Client: My target is a RelE/ParE family toxin from a type II toxin-antitoxin system in Flavobacteriaceae. Its surface mixes oily side chains with charges of both signs. How does a binder cover the former without burying the latter unpaired?

The target sequence is: MVEVVWRKLALKQLNEAYTFIKKDSLPAAEKVRDEIFDKAEALKLNPEIYPIDKYRKDNDGSVRAFEVYHYRIAYQITKSQIRILIVRHSKREPFKY

My starting minibinder, 89 residues long, is: DEEISLSEAAREFAERLARRTGRSVESASEADYAALVSSQPEDVIRDVLAELKPSVPAFAFYSFLRRIKRKSGVDIDPDAVVDAVFDAE

Folding the sequences together gives this model.
Amino acid sequence: MVEVVWRKLALKQLNEAYTFIKKDSLPAAEKVRDEIFDKAEALKLNPEIYPIDKYRKDNDGSVRAFEVYHYRIAYQITKSQIRILIVRHSKREPFKY
Amino acid sequence: DEEISLSEAAREFAERLARRTGRSVESASEADYAALVSSQPEDVIRDVLAELKPSVPAFAFYSFLRRIKRKSGVDIDPDAVVDAVFDAE
């Protein structure tokens, strides 16, 4: 069974996204936050459902990403874990990492 | 320290709640967690969150408590509870 773990950086970035959206709409911020958590947990069932992340430097195929609203969530698949790496606004994603 | 298992954080939270009522967490099922949370006063929930605050960011607890509320219908406001703990300091 695979375990989902979050880098503290990714959780901090999610909180920043939530806080930004909340300025316009608390219900929208809650919806985006909850959908991101729900989609990350669901990766246990199908880790390879989303495409390989083209912005990850030297990606050996283990780092994939999905989008919720305007945010890109990158994660790494290992033998025992799904590691949530970053949460970033997708319009800023031409930067490689 | 750099990574957090949300399932482990939820289990530690549930175990601390259970100890305050003399109960034990028999399984890692959502039904057991929901029953436990729904049986607690909000101030007890806040006290346990405060004990875990140094090791688990607020955002992890929002998702956990929201899921419990959705599944069980327990009368809590997860955002208000977590904010009260993390903003009081």
């Amino acid at each position: 069974m695979v375990e989902v773990v979050w880098r503290k950086l990714a959780l901090k970035q999610l909180n920043e996204a939530y806080t930004f959206i909340k300025k316009d709409s608390l219900p929208a911020a809650e919806k985006v936050r909850d959908e991101i958590f729900d989609k990350a947990e669901a990766l246990k069932l199908n880790p390879e459902i989303y495409p390989i992340d083209k912005y990850r430097k030297d990606n050996d195929g283990s780092v994939r990403a999905f989008e919720v609203y305007h945010y890109r969530i990158a994660y790494q698949i290992t033998k025992s874990q799904i590691r949530i790496l970053i949460v970033r606004h997708s319009k800023r994603e031409p930067f490689k990492y | 320290d750099e990574e957090i298992s949300l399932s482990e954080a939820a289990r530690e939270f549930a175990e601390r709640l259970a100890r305050r009522t003399g109960r034990s967490v028999e399984s890692a099922s959502e039904a057991d967690y929901a029953a436990l949370v729904s049986s607690q006063p909000e101030d007890v929930i806040r006290d346990v969150l405060a004990e875990l605050k140094p090791s688990v960011p607020a955002f992890a607890f929002y998702s956990f408590l929201r899921r419990i509320k959705r599944k069980s219908g327990v009368d809590i406001d997860p955002d208000a509870v977590v904010d009260a703990v993390f903003d009081a300091e």

Consultant: We can take that edit by edit, comparing each trial with the template, meaning the best design so far. All structures here are modeled, so every effect on binding is a prediction. Your starting design has no reliable placement on the target.

Client: Does A58D render the binder less effective at binding the target?

Consultant: No, it is predicted to be equally effective. The edit adds a negative charge to the binder's fourth helix, but neither version docks convincingly, so there are no contacts to compare.

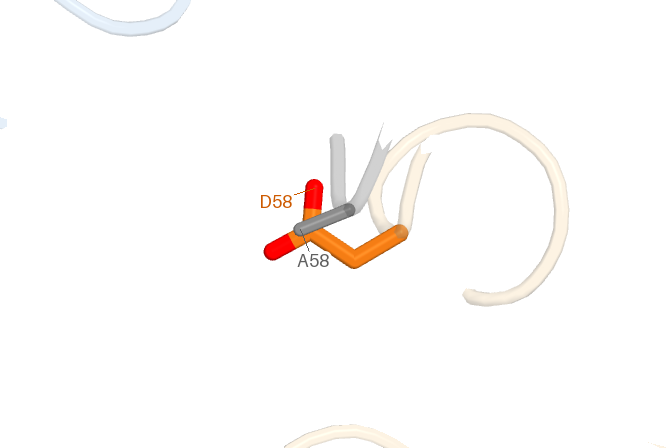
A58D, with no target residue close enough to draw; close-ups show the old side chain in gray, the new one in orange and target residues in blue. Here and below, any dashes link polar atoms that lie close in one sampled model; only those that persist from model to model count as bonds in the text.

Client: Would ordering L6V give me a better binder than I have now?

Consultant: No, an equivalent one, by prediction. Valine shortens a hydrophobic side chain in the first helix, and the binder's position remains uncertain.

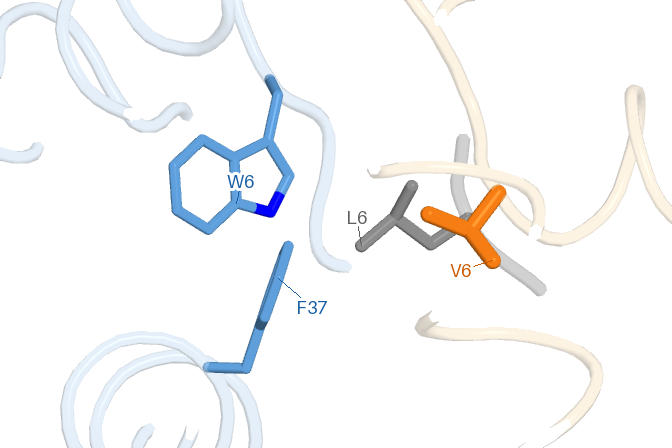
L6V, shown with target Trp6 and Phe37.

Client: Does the E8K variant show enhanced affinity over the template?

Consultant: No, its predicted affinity is comparable. Reversing this charge in the first helix still leaves the binder without a dependable docking position.

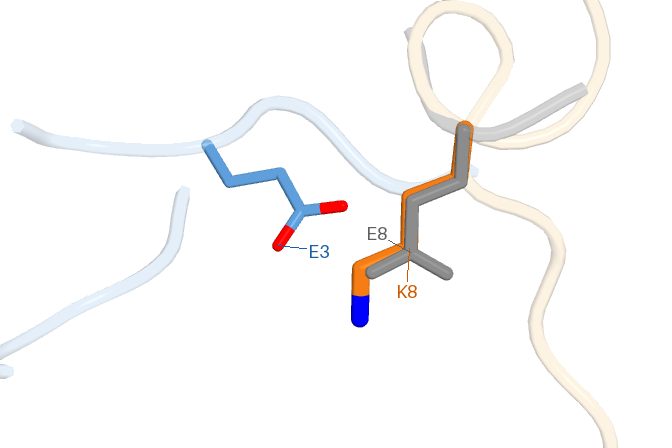
E8K, shown with target Glu3.

Client: What is the expected affinity change for D79Y?

Consultant: A predicted decrease. A bulky aromatic ring replaces a small acid in the fifth helix. With neither version reliably placed, contacts cannot explain the drop.

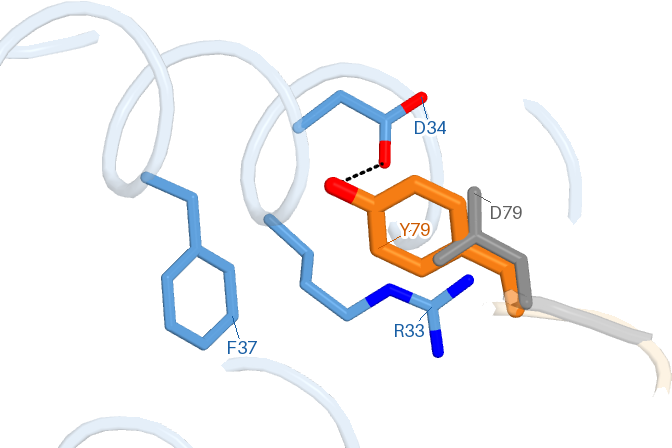
D79Y, with the old binder laid onto the new pose, beside target Arg33, Asp34 and Phe37.

Client: What does E2Q do to the strength of the complex?

Consultant: Nothing notable in the prediction. It neutralizes an acid in the binder's N-terminal loop, and the docking stays unresolved.

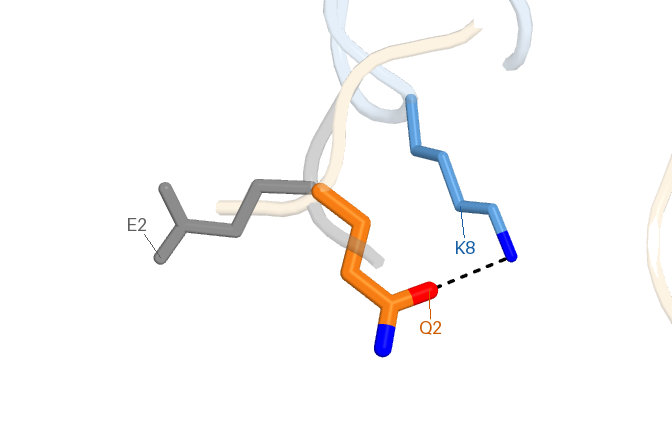
E2Q, shown with target Lys8.

Client: Does F59Q+K71A make the binder less effective?

Consultant: No, it is predicted to be far more effective, and it becomes the template. The binder now has a credible position on the target. Gln59, in the fourth helix, rests against target Asn15 and hydrogen-bonds to both Asn15 and Arg33. An amide can donate and accept hydrogen bonds, which the old phenylalanine ring cannot, so it plausibly suits this polar spot. Ala71, farther along that helix, makes no lasting target contact. Removing its lysine could still matter indirectly, and since the edits arrive together, neither can take the credit alone.

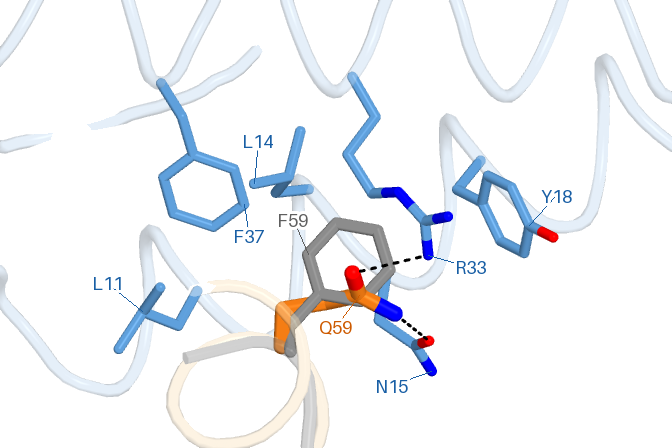
F59Q, shown with target Leu11, Leu14, Asn15, Tyr18, Arg33 and Phe37.

Client: Would ordering A58D on this template give me a better binder?

Consultant: No, a much worse one is predicted. Ala58 has no persistent contact with the target, yet with aspartate there the binder loses its reliable placement. Lost side-chain contacts cannot account for that. Aspartate may disturb the helix next to Gln59, but that is a guess.

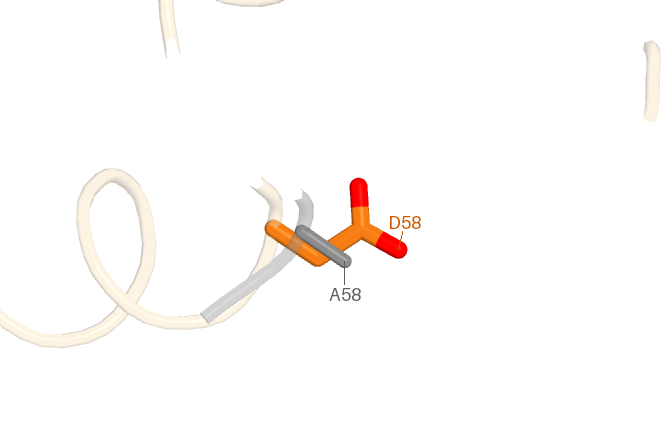
A58D, with no target residue near enough to be drawn.

Client: Does the E3Y+S55W variant show enhanced affinity?

Consultant: No, the modeled affinity is comparable, so the template stays. Binder Glu3, in the N-terminal loop, lies against target Arg7 and Arg83 and forms a salt bridge with Arg83. Tyrosine gives up that bridge but spreads over Val5, Trp6, Arg7, Arg83 and Leu85, perhaps trading charge pairing for surface coverage. Loop position 55 hydrogen-bonds to target Lys8 through its backbone, whether it holds serine or tryptophan. Opposing effects of the two edits could also be cancelling.

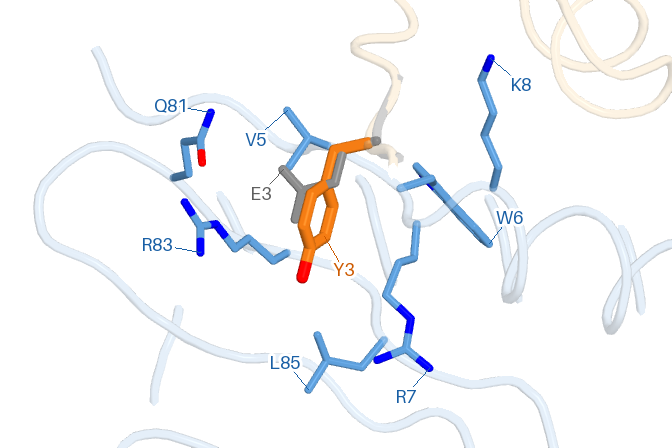
E3Y, shown with target Val5, Trp6, Arg7, Lys8, Gln81, Arg83 and Leu85.

Client: What affinity change should I expect from A60M?

Consultant: An increase is predicted, and the edit is carried forward. Ala60, in the fourth helix, only grazes target Leu11, whereas methionine settles against both Leu11 and Trp6. Its long, flexible, nonpolar side chain probably fills space that alanine leaves open. Nearby, binder Leu6 loses contact with target Trp6, while binder Ser5 gains contact with target Glu3 and Val5.

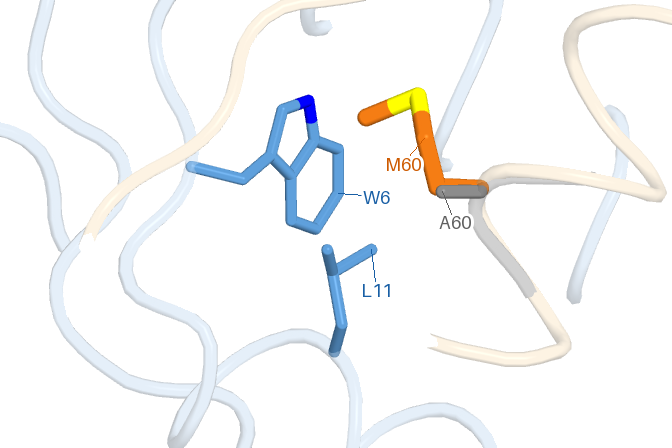
A60M, shown with target Trp6 and Leu11.

Client: What does D79T do to the strength of the complex?

Consultant: It strengthens the modeled complex and joins the template. Asp79 forms a salt bridge with target Arg33, but also sits near the like charge of Glu30. Threonine hydrogen-bonds to both and nestles against Glu30. Binder Asp83 also gains a hydrogen bond and close contact with target Tyr18, although binder Asp77 now approaches Glu30.

Relief of repulsion at position 79 is a likely contributor. Tyrosine also removes the charge and fares worse, albeit in the undocked starting design, so threonine's small size may matter too.

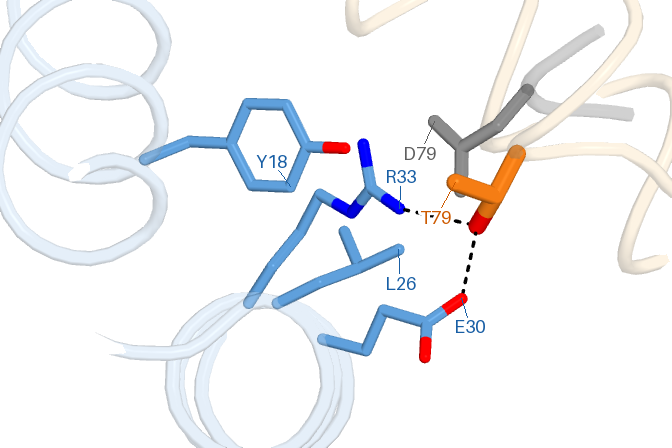
D79T, shown with target Tyr18, Leu26, Glu30 and Arg33.

Client: Does A58D+S63G render the binder less effective?

Consultant: Yes, less effective according to the prediction, so both edits are dropped. Position 58 just brushes target Asn15 as either alanine or aspartate. Ser63, also in the fourth helix, leans on target Phe37, which glycine hardly reaches. Binder Ile4 loses contact with target Lys8, and binder Arg67 comes near the like charge of target Lys44. Glycine may also loosen the helix, but this trial cannot divide the blame.

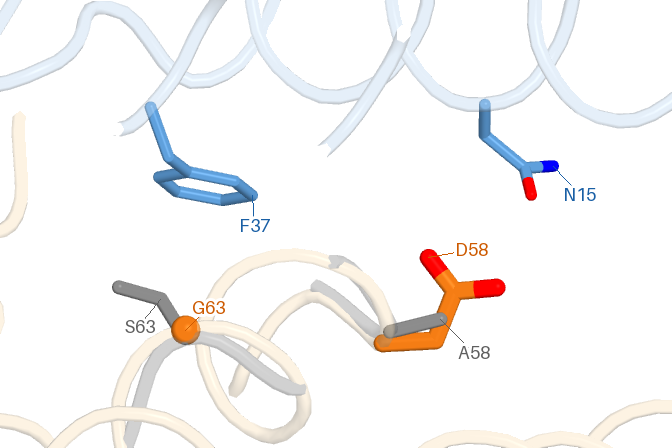
A58D+S63G, shown with target Asn15 and Phe37.

Client: Would ordering E2S get me a better binder?

Consultant: No, the prediction is for an equivalent binder, and the template stands. Binder Glu2 lies along target Lys8, with a salt bridge and a hydrogen bond between their backbones. Serine keeps only the backbone bond. The charge pair therefore seems dispensable, as salt bridges exposed to water often are.

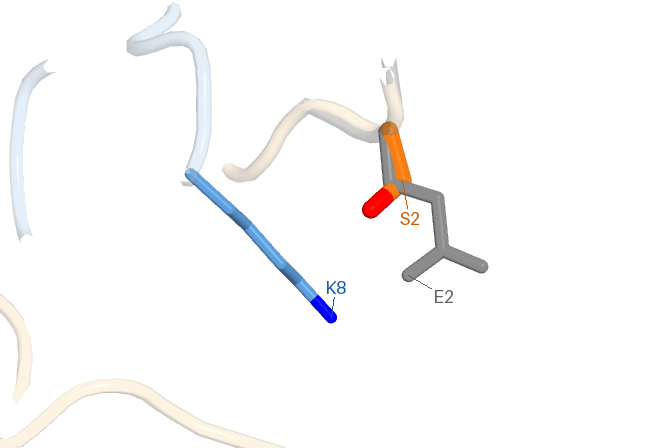
E2S, shown with target Lys8.

Client: Does A58D alone show enhanced affinity over the current template?

Consultant: No, its predicted affinity is diminished. Both side chains make only glancing contact with target Asn15, so the contacts offer no clear reason. Aspartate is nevertheless unfavorable in both docked templates it is tried on. It also lowers the prediction without S63G, so the paired result does not establish that glycine is harmful.

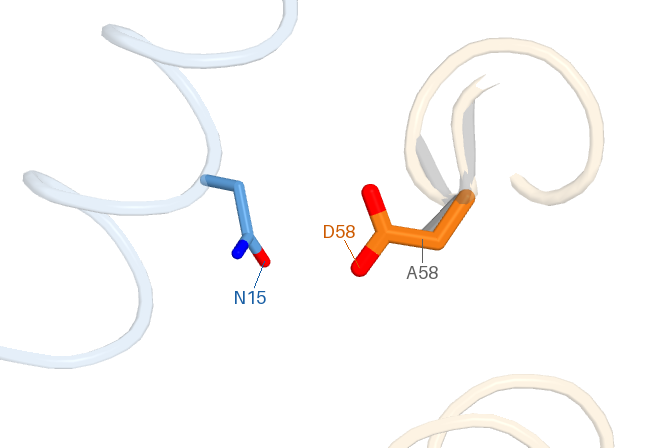
A58D, shown with target Asn15.

Client: What is the expected affinity change for S63D?

Consultant: None to speak of is predicted, so serine stays. Aspartate keeps the contact with target Phe37. Around it, binder Tyr62 gains contact with target Asp34, and binder Arg67 with target Glu41. Binder Arg66 loses its close fit against Asp34 and its hydrogen bond to that residue's backbone. These shifts may roughly balance.

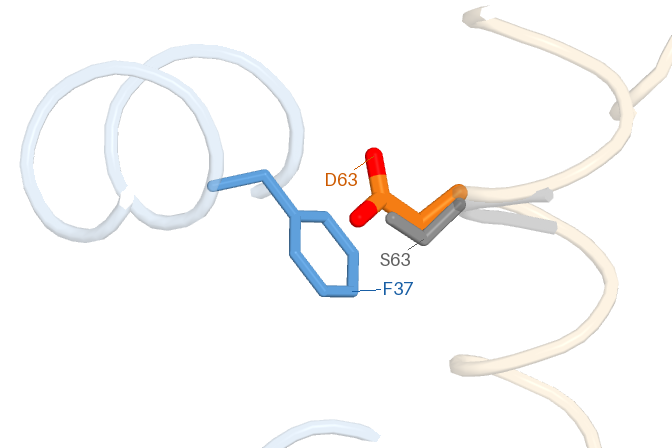
S63D, shown with target Phe37.

Client: What does P57R do to the strength of the complex?

Consultant: It weakens the predicted complex greatly. Pro57, in the loop leading into the fourth helix, sits against target Lys8 and Leu11. With arginine, the binder no longer docks reliably. Proline's compact, rigid ring probably both fits this surface and shapes the loop, while arginine would bring bulk and a positive charge close to Lys8.

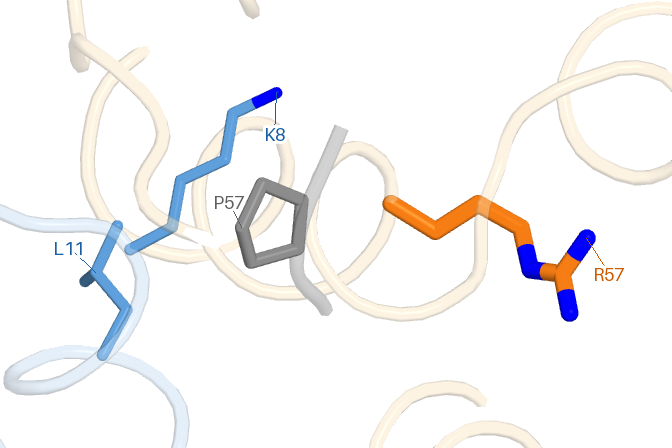
P57R, with the variant laid onto the earlier design's pose, beside target Lys8 and Leu11.

Client: Does R66F make the binder less effective?

Consultant: Yes, it is predicted to bind less effectively. Arg66, in the fourth helix, forms salt bridges with target Asp34 and Asp38 and hydrogen-bonds to the backbone of Asp34. Phenylalanine still lies against Asp34 but can make none of those polar interactions. The likely cost is covering an acidic patch without supplying a partner for its charge.

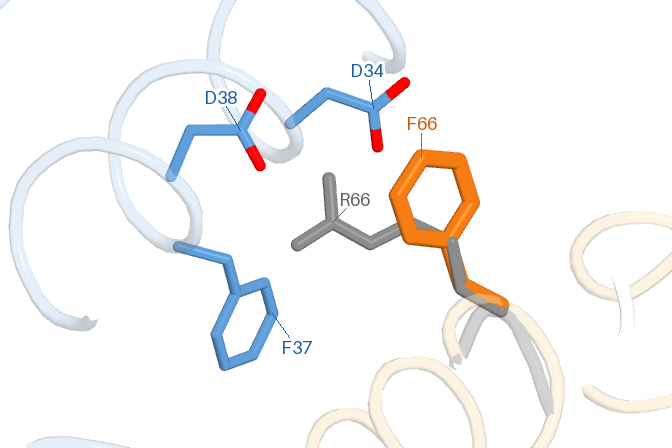
R66F, shown with target Asp34, Phe37 and Asp38.

Client: Which design comes out best overall?

Consultant: The one carrying F59Q+A60M+K71A+D79T. It is predicted to bind far better than the starting design, with a confidently modeled interface.

Its sequence is: DEEISLSEAAREFAERLARRTGRSVESASEADYAALVSSQPEDVIRDVLAELKPSVPAQMFYSFLRRIKRASGVDIDPTAVVDAVFDAE

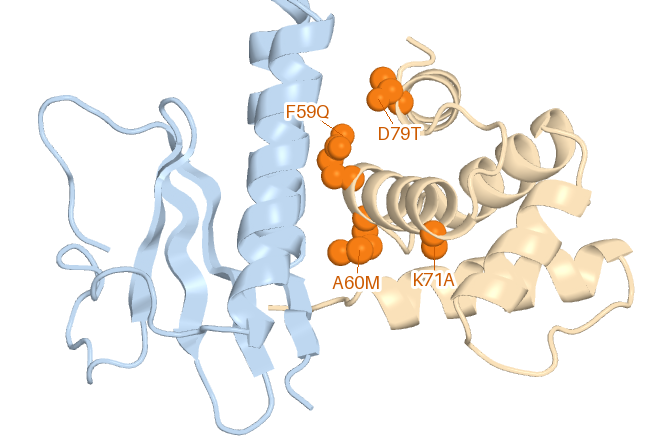
The whole final complex, with the target in pale blue, the binder in pale orange and side chains that differ from the start as orange spheres.

Client: So what does this target want from a binder?

Consultant: The predictions favor side chains matched to each patch, mostly presented by the fourth helix and its approach. Binder Pro57 and Met60 cover the nonpolar surface around target Leu11, with methionine reaching Trp6. Gln59 offers an amide to target Asn15 and Arg33, though its benefit is seen only together with K71A. Position 66 favors a positive charge facing target Asp34 and Asp38. In the fifth helix, position 79 favors a small, neutral hydrogen-bonding side chain between target Glu30 and Arg33.

Other modeled contacts are untested by edits. Binder Tyr62 rests on target Arg33 and Phe37, binder Arg67 and Arg70 pair with target Glu41 and Asp38, and binder Asp83 and Asp87 pair with target Lys22. The N-terminal loop makes backbone hydrogen bonds to target Trp6 and Lys8, and the substitutions tried at binder positions 2, 3 and 55 appear tolerated, as does aspartate at 63.

The predictions argue against arginine at 57, aspartate at 58, phenylalanine at 66 and an acid at 79, with weaker evidence against tyrosine there. They favor adding nonpolar bulk where the target is oily, and keeping polar partners where it is charged.